A phenylalanine, next to a histidine and a helical turn from a glutamate, was the landmark of this site on a terpene synthase N-terminal domain-containing protein from Pentapetalae. Leucines and isoleucines continued the nonpolar surface, with charged side chains along its edges. The structures described here, and every verdict on binding, were computed rather than measured.

Target sequence: MEPLDQLELIDNLLRLGISYHFEDEIEQILTFINRKCSQNNEPKIKDLYATALEFRLLRQHGFNLSQERFDCFKNDKGGFKPSLCNDTKGLLQLYEASFLSIEGESTLEMAREFTIKHLEDKSVDIHCDPLVQHALESPLH

Starting minibinder, 93 residues: QEDGKIFFRLIKKVIEFNKEQLREFFEEEDDDDDDDDDDDEIEELILILKEIVAVAIKLAKKSDDDGEAEEVRESADEFEEIIKKIIKKIKKR

Here is the predicted structure of the unmutated complex.
């Protein structure tokens, strides 16, 4: 059973506005995923989308994940790798995750700036990618 | 294994909840004259719910033949039939 499938189901319930009907099950699933993340502090999966979605959903439900999970997406100058600009799904999820920052979390602040810049660049040709247009118009918070 | 049982339970609950919501919406729409804007909302809802059903079917196929996986599979089949009826109704309009 793949954790990404579970995370995407939970996110769909949030987008439908019905997740509150299933809070007990959602909490149990996220608790298991959080335990797995804590035991496997490994950056083997370099998928920005999956990492950002996992981070956002766990933070939204009160789990205290470290922003260090995004360090594998940074270059040696401490900023986000410019090659990520082509990963639209990853940028959208990182953008949403960046709003769950707490005071002093500079990586999430950089993520917000980085994702806004590169998503706005795509929105100059917004008619070519409706996913970018929808995300810029309706952020999940 | 225990996390898998919780996830199947969640999927079944989501499917059954949405079956009731879609049935209520389907019956109300049959009686109303001014439903043109509702078609776009229904299509978006159906798209998301199809994703949920696809995940349920995928996971039920991976599971051993236990009772919870069978129940999810049956619920997903019923849900797909409801979606087909709604899509046919939208196309008639």
């Amino acid at each position: 059973m793949e954790p990404l499938d579970q995370l995407e189901l939970i996110d769909n319930l949030l987008r439908l506005g019905i997740s509150y009907h299933f809070e007990d099950e959602i909490e149990q699933i996220l608790t298991f995923i959080n335990r797995k993340c804590s035991q496997n502090n490994e950056p083997k999966i370099k998928d920005l989308y999956a990492t950002a979605l996992e981070f956002r959903l766990l933070r939204q439900h009160g789990f205290n994940l470290s922003q260090e999970r995004f360090d594998c997406f940074k270059n040696d100058k401490g900023g986000f790798k410019p090659s990520l600009c082509n990963d639209t799904k990853g940028l959208l999820q990182l953008y949403e995750a960046s709003f769950l920052s707490i005071e002093g979390e500079s990586t999430l602040e950089m993520a917000r700036e980085f994702t806004i810049k590169h998503l706005e660049d795509k929105s100059v040709d917004i008619h070519c990618d409706p996913l970018v247009q929808h995300a810029l118009e309706s952020p999940l918070h | 294994q225990e996390d898998g049982k919780i996830f199947f339970r969640l999927i079944k609950k989501v499917i059954e909840f949405n079956k009731e919501q879609l049935r209520e919406f389907f019956e109300e729409e049959d009686d109303d004259d001014d439903d043109d804007d509702d078609d776009d909302e229904i299509e978006e809802l159906i798209l998301i719910l199809k994703e949920i059903v696809a995940v349920a079917i995928k996971l039920a196929k991976k599971s051993d033949d236990d009772g919870e996986a069978e129940e999810v599979r049956e619920s997903a089949d019923e849900f797909e039939e409801i979606i087909k009826k709604i899509i046919k109704k939208i196309k008639k309009r």

The binder's first helix laid Leu10, Lys13, Val14 and Phe17 against that landmark, target Phe22, while Ile6 and Phe7 reached target Ile29. From its second helix, Leu45, Ile48 and Ile52 covered a strip formed by target Leu9, Asn12 and Leu16. Each step changed the baseline, the best design up to that point.

## Step 1: R9Q/K58L

R9Q/K58L ranked worse than the starting design. Binder Arg9 had only grazed target Glu25, and Lys58 had no lasting contact. The variant could not be placed reliably on the target. Losing positive charge near an acidic surface may have mattered, but those sparse contacts did not explain the result.

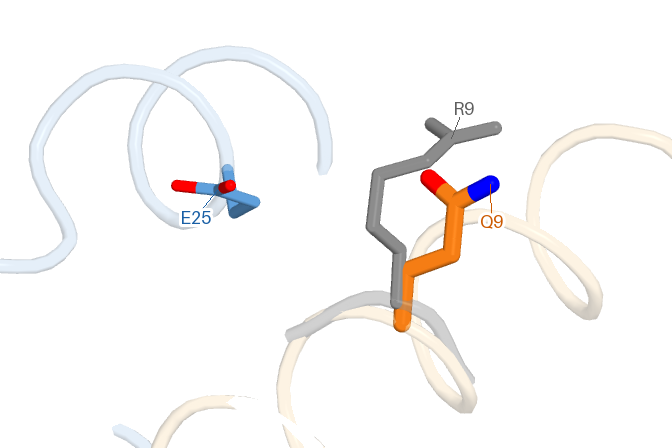
R9Q beside target Glu25, with the old side chain gray, the new one orange and the target's residues blue. Here and below, any dashes link polar atoms that lie close in one sampled model; the text goes by what most predictions agree on, which may be fewer bonds.

## Step 2: I6M/K13L

I6M/K13L was predicted to impair binding severely. Binder Ile6 had rested on target Glu25, Gln28 and Ile29, while Lys13 lay against Phe22 and formed a salt bridge with Glu25. No trustworthy pose emerged. Leucine cannot make that bridge and methionine is floppier than isoleucine, so either change could have contributed.

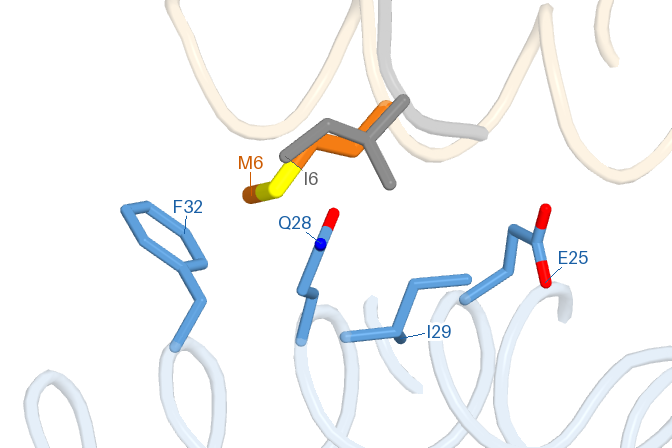
I6M with target Glu25, Gln28, Ile29 and Phe32.

## Step 3: F17I

With F17I, the design ranked far worse. The binder's ring had fitted against target Ile18, His21 and Phe22, and without it the binding position was uncertain. A shorter, branched side chain probably could not replace a flat face next to the target's rings.

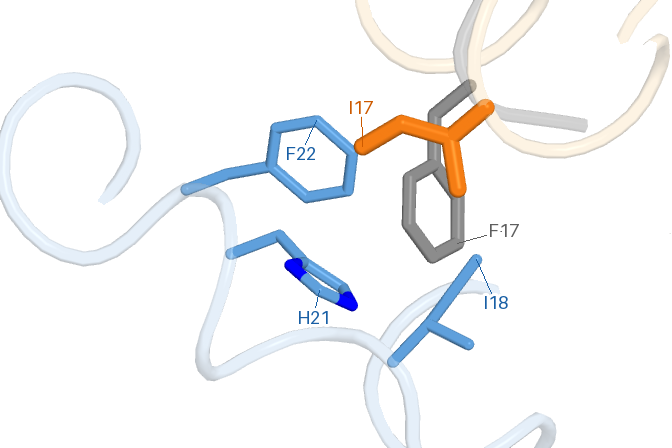
F17I with target Ile18, His21 and Phe22.

## Step 4: K13E

K13E was predicted to impair binding and gave no dependable model of the complex. It put a negative charge where binder Lys13 had paired with target Glu25, presumably turning attraction into repulsion. Leucine in step 2 had also removed this positive charge.

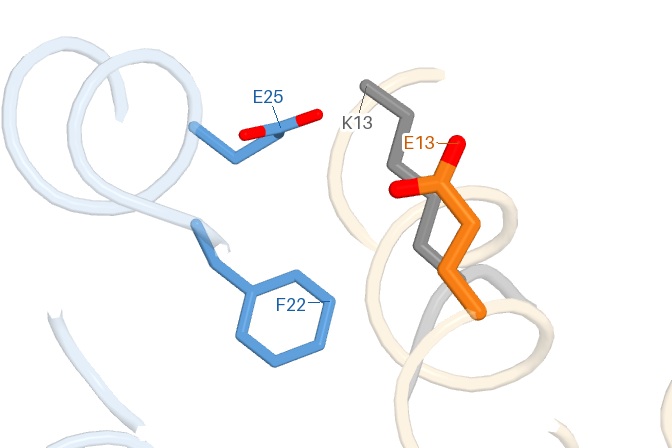
K13E with target Phe22 and Glu25.

## Step 5: F17L

F17L ranked far below the baseline, and its placement was unresolved. Leucine, like isoleucine, kept binder position 17 nonpolar, so the patch at target Ile18, His21 and Phe22 seemed to need the ring's size or shape as well as its greasiness.

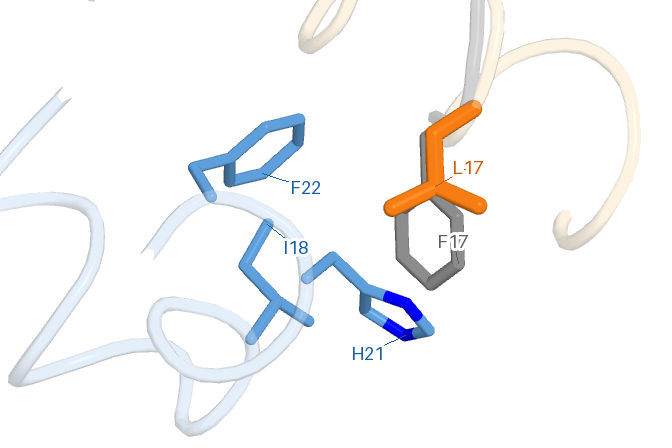
F17L with target Ile18, His21 and Phe22.

## Step 6: L45Q

L45Q was predicted to improve binding and became the baseline. Binder Gln45 leaned on target Leu16 just as the leucine had. Nearby, binder Glu44 gained contact with target His134, and Ile48 with target Arg15. Glutamine can pack through its methylenes while offering its amide to water, which may have let the second helix settle differently.

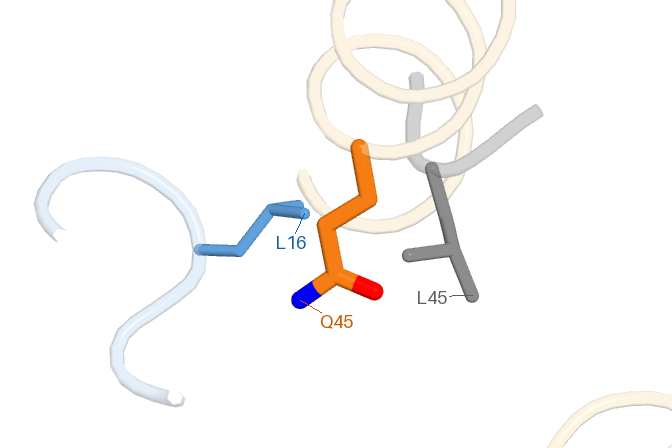
L45Q beside target Leu16.

## Step 7: V55I

V55I ranked better and was carried forward. Binder Val55 had scarcely reached target Asp5, whereas isoleucine, one carbon longer, pressed against Glu8 and Leu9, probably filling a gap. Binder Glu51 also gained a salt bridge with target Arg15, although Glu44 lost its contact with target His134.

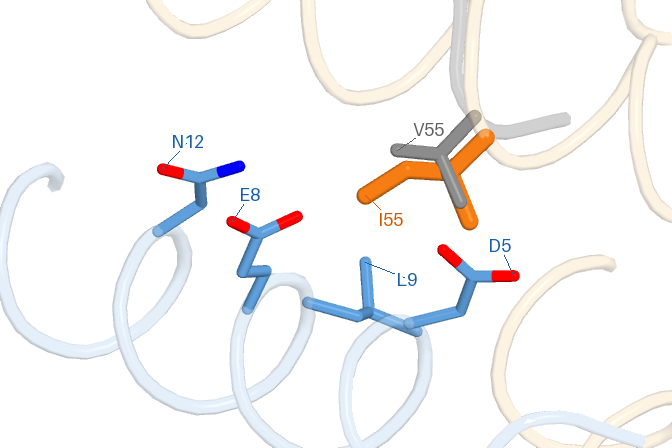
V55I with target Asp5, Glu8, Leu9 and Asn12.

## Step 8: I48Y

I48Y left the ranking about level and was not kept. The binder's tyrosine covered target Asn12, Arg15 and Leu16, as isoleucine had. Binder Glu51, however, lost its hydrogen bond to Asn12 and its salt bridge with Arg15, perhaps offsetting anything the larger ring offered.

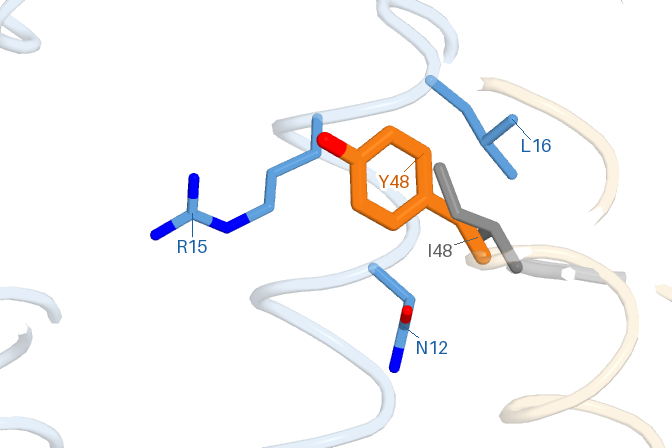
I48Y with target Asn12, Arg15 and Leu16.

## Step 9: D3E/I52L

A large impairment of binding was predicted for D3E/I52L. Binder Glu3 stayed on target Phe32 but lacked the salt bridge that Asp3 had by then formed with target Lys36. Binder Ile52 had sat firmly on target Leu9 and Asn12, while leucine only brushed Asn12, Leu13 and Leu16.

Binder Leu59 gained target Asp5, but Gln45 came off target Leu16, and Ile48 off target Asn12 and Arg15. Leucine's different branching may have unseated the second helix.

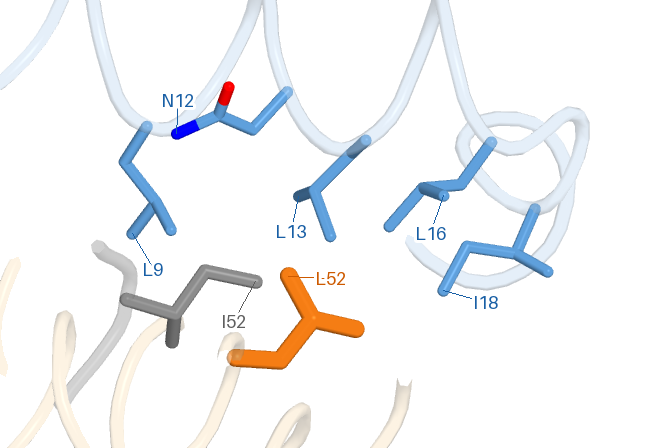
I52L with target Leu9, Asn12, Leu13, Leu16 and Ile18.

## Step 10: F7Y/Q45D

F7Y/Q45D ranked worse. Binder Tyr7 kept the phenylalanine's contacts with target Met1, Gln6 and Leu9, and added packing on Asp5 and a hydrogen bond to its backbone. Binder Asp45 still touched target Leu16. The contacts thus showed no obvious loss, though shielding a hydroxyl or a carboxylate from water could have been costly.

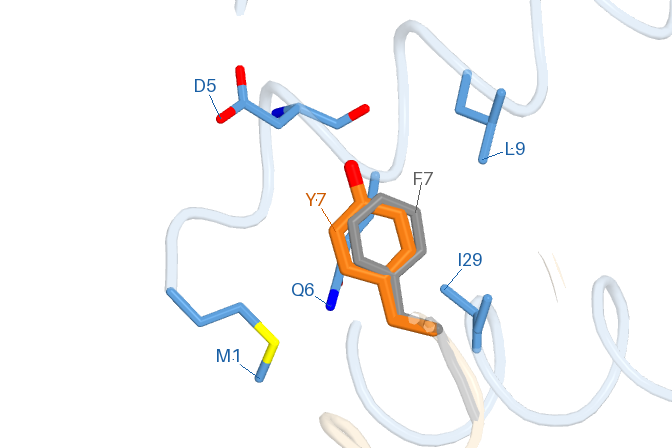
F7Y with target Met1, Asp5, Gln6, Leu9 and Ile29.

## Step 11: D3E/K92A

Predicted binding was essentially unchanged by D3E/K92A, so the baseline stood. Binder Glu3 again lay on target Phe32 without bridging to Lys36, and position 92, in the binder's third helix, had no regular contact before or after. The bridge therefore looked dispensable, making I52L the likelier cause of the drop in step 9.

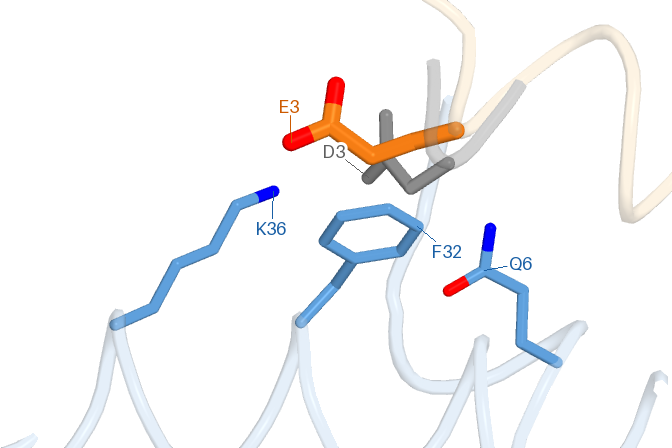
D3E with target Gln6, Phe32 and Lys36.

## Step 12: F7W/F17M

The F7W/F17M variant ranked far worse. Binder Trp7 retained target Met1, Gln6 and Leu9 and also reached Ile29, while Met17 held target His21 and Phe22 but lost Ile18. Along the same helix, binder Asp3, Leu10 and Lys13 lost packing on target Phe32, Ile29 and Glu25, respectively. Removing the ring at position 17 fitted the earlier results, but the bulky tryptophan might also have levered the helix away.

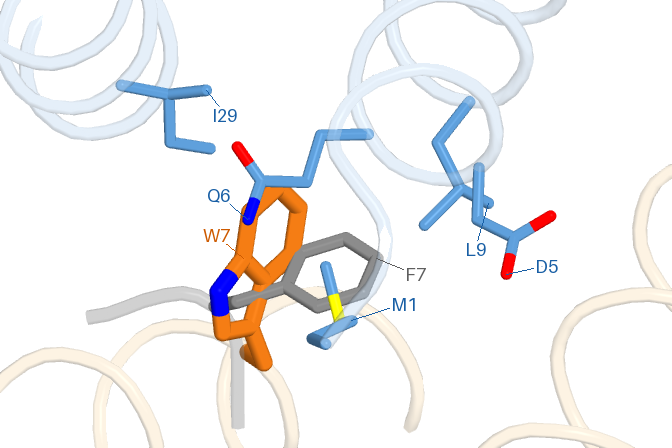
F7W with target Met1, Asp5, Gln6, Leu9 and Ile29.

## Step 13: I48S/L49I

I48S/L49I was predicted to impair binding. Binder Ser48 gave up target Asn12 and Arg15 and hardly met Leu16, and position 49 lost its faint touch on Leu16.

Binder Ile52 picked up target Leu13 and Leu16, and Leu59 reached target Asp5, but binder Ile11, Gln45 and Glu51 lost their holds on target Leu9, Leu16 and Asn12, respectively. Serine was probably too small for a surface that isoleucine and tyrosine both covered, although it was not tested alone.

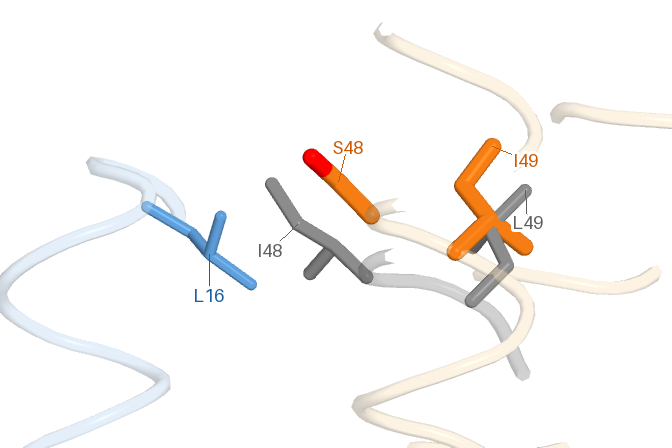
I48S/L49I near target Leu16, with the old binder laid onto the new pose.

## Step 14: K5R

K5R ranked about the same and was set aside. Neither lysine nor arginine at this position of the binder's first helix engaged the target consistently, and the charge was preserved.

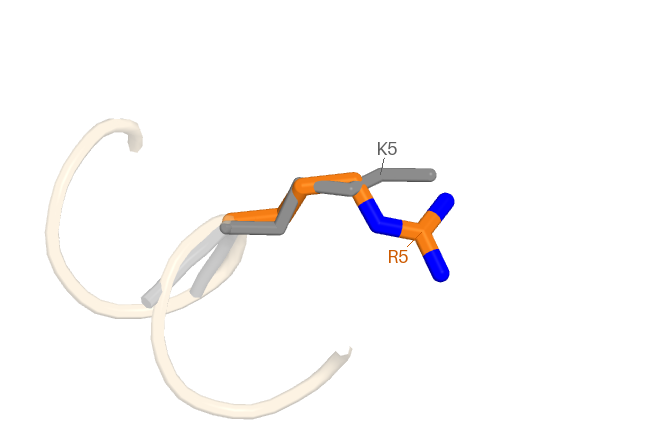
K5R, with no target residue close enough to be drawn.

## Step 15: K13R/L59I

Binding was predicted to improve with K13R/L59I, and both changes entered the baseline. Binder Arg13 kept the packing on target Phe22 and the salt bridge with Glu25. It packed less on Glu25 but added a hydrogen bond to the backbone of His21, plausibly because a guanidinium group can serve several partners at once.

Binder Ile59 touched target Asp5 as well as the leucine's partner, Met1, so the credit could not be assigned. Binder Phe7 also gained Asp5, while Leu10 lost target Ile29 and Glu51 lost its hydrogen bond to target Asn12.

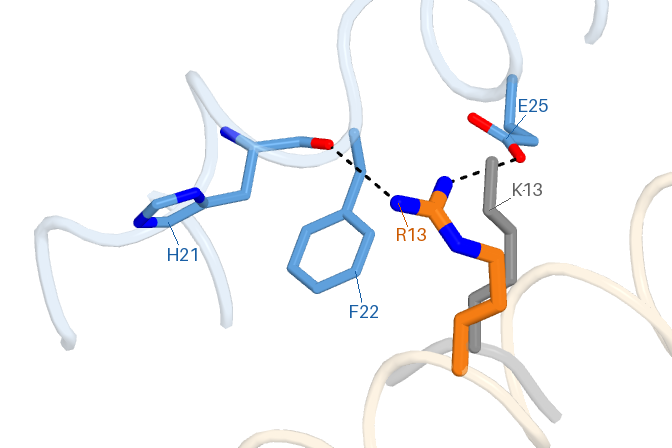
K13R with target His21, Phe22 and Glu25.

## Step 16: L10Q/I52L

L10Q/I52L ranked far worse, with no credible pose. Binder Leu10 had nestled among target Leu9, Phe22 and Glu25, where an amide would probably be buried without enough hydrogen-bond partners. The variant also repeated the suspect replacement of binder Ile52 over target Leu9 and Asn12, so neither change could be blamed alone.

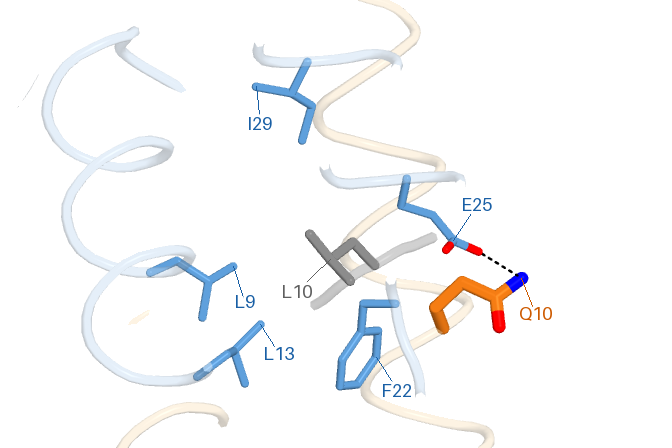
L10Q with target Leu9, Leu13, Phe22, Glu25 and Ile29.

## Step 17: I48Y

On the newer baseline, I48Y made little difference to predicted binding and was not adopted. Binder Tyr48 kept target Arg15 and Leu16 but left Asn12, while binder Leu49 gained Leu16. The position appeared to tolerate a ring without profiting from it.

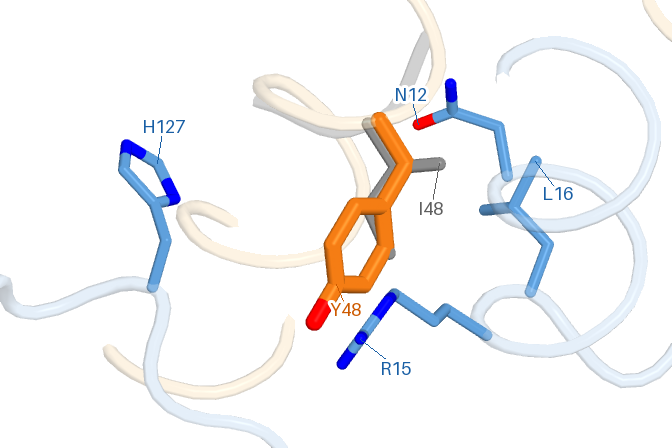
I48Y with target Asn12, Arg15, Leu16 and His127.

## Step 18: F7V/E44I

F7V/E44I ranked better and was kept. Binder Val7 retained target Met1, Gln6 and Ile29 but released Asp5 and Leu9. Binder Ile44 settled onto target His134, which the glutamate had only skimmed.

Binder Leu10 gained target Leu13, Arg13 packed on target Glu25, and Leu49 met target Leu16, although Ile52 lost target Leu9. A smaller residue 7 may have let the first helix sit closer, and isoleucine offered the histidine ring a nonpolar face, but neither change was tried separately.

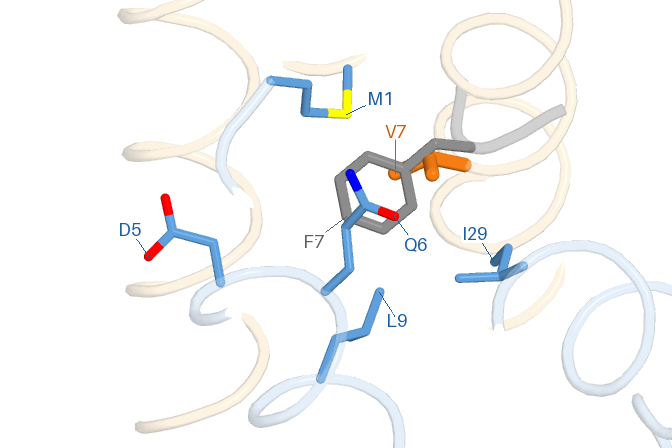
F7V with target Met1, Asp5, Gln6, Leu9 and Ile29.

## The resulting design

The best design overall carried F7V/K13R/E44I/L45Q/V55I/L59I. It ranked far better than the start, and its interface was predicted with confidence.

Final sequence: QEDGKIVFRLIKRVIEFNKEQLREFFEEEDDDDDDDDDDDEIEIQILILKEIVAIAIKIAKKSDDDGEAEEVRESADEFEEIIKKIIKKIKKR

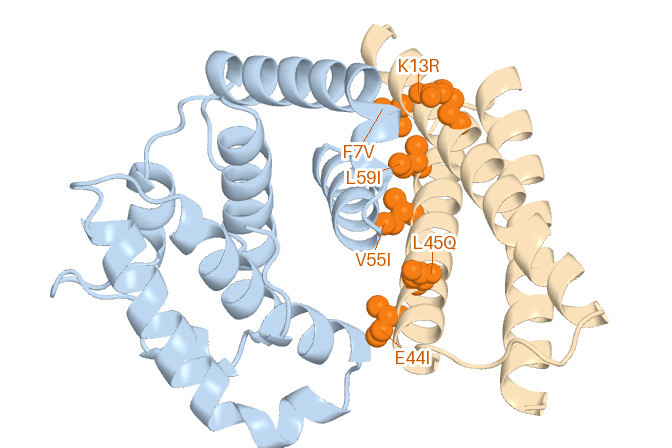
The whole final complex, with the target pale blue, the binder pale orange and the side chains that differ from the start as orange spheres.

## What the target wanted

On the binder's first helix, the predictions favored Phe17 against target Ile18, His21 and Phe22, and a long, positive residue 13 paired with target Glu25. Nonpolar Ile6, Leu10 and Val14 completed that face, and valine sufficed at position 7.

On the second helix, they favored isoleucine at binder position 55 over target Glu8 and Leu9, and glutamine at 45 beside target Leu16. Isoleucine also suited position 52 over target Asn12, while 48 accepted isoleucine or tyrosine. Binder Ile44 on target His134 and Ile59 on target Met1 and Asp5 each arrived in a favorable pair. At the rim of the final model, binder Arg9 formed a salt bridge with target Glu25, and Lys58 and Lys62 did so with target Asp5.

The clearest things to avoid were an aliphatic residue at binder position 17 and a negative charge at 13. On the weaker evidence of paired changes, the predictions also disfavored leucine at 13 or 52, glutamine at 10, serine at 48, aspartate at 45 and larger rings at 7.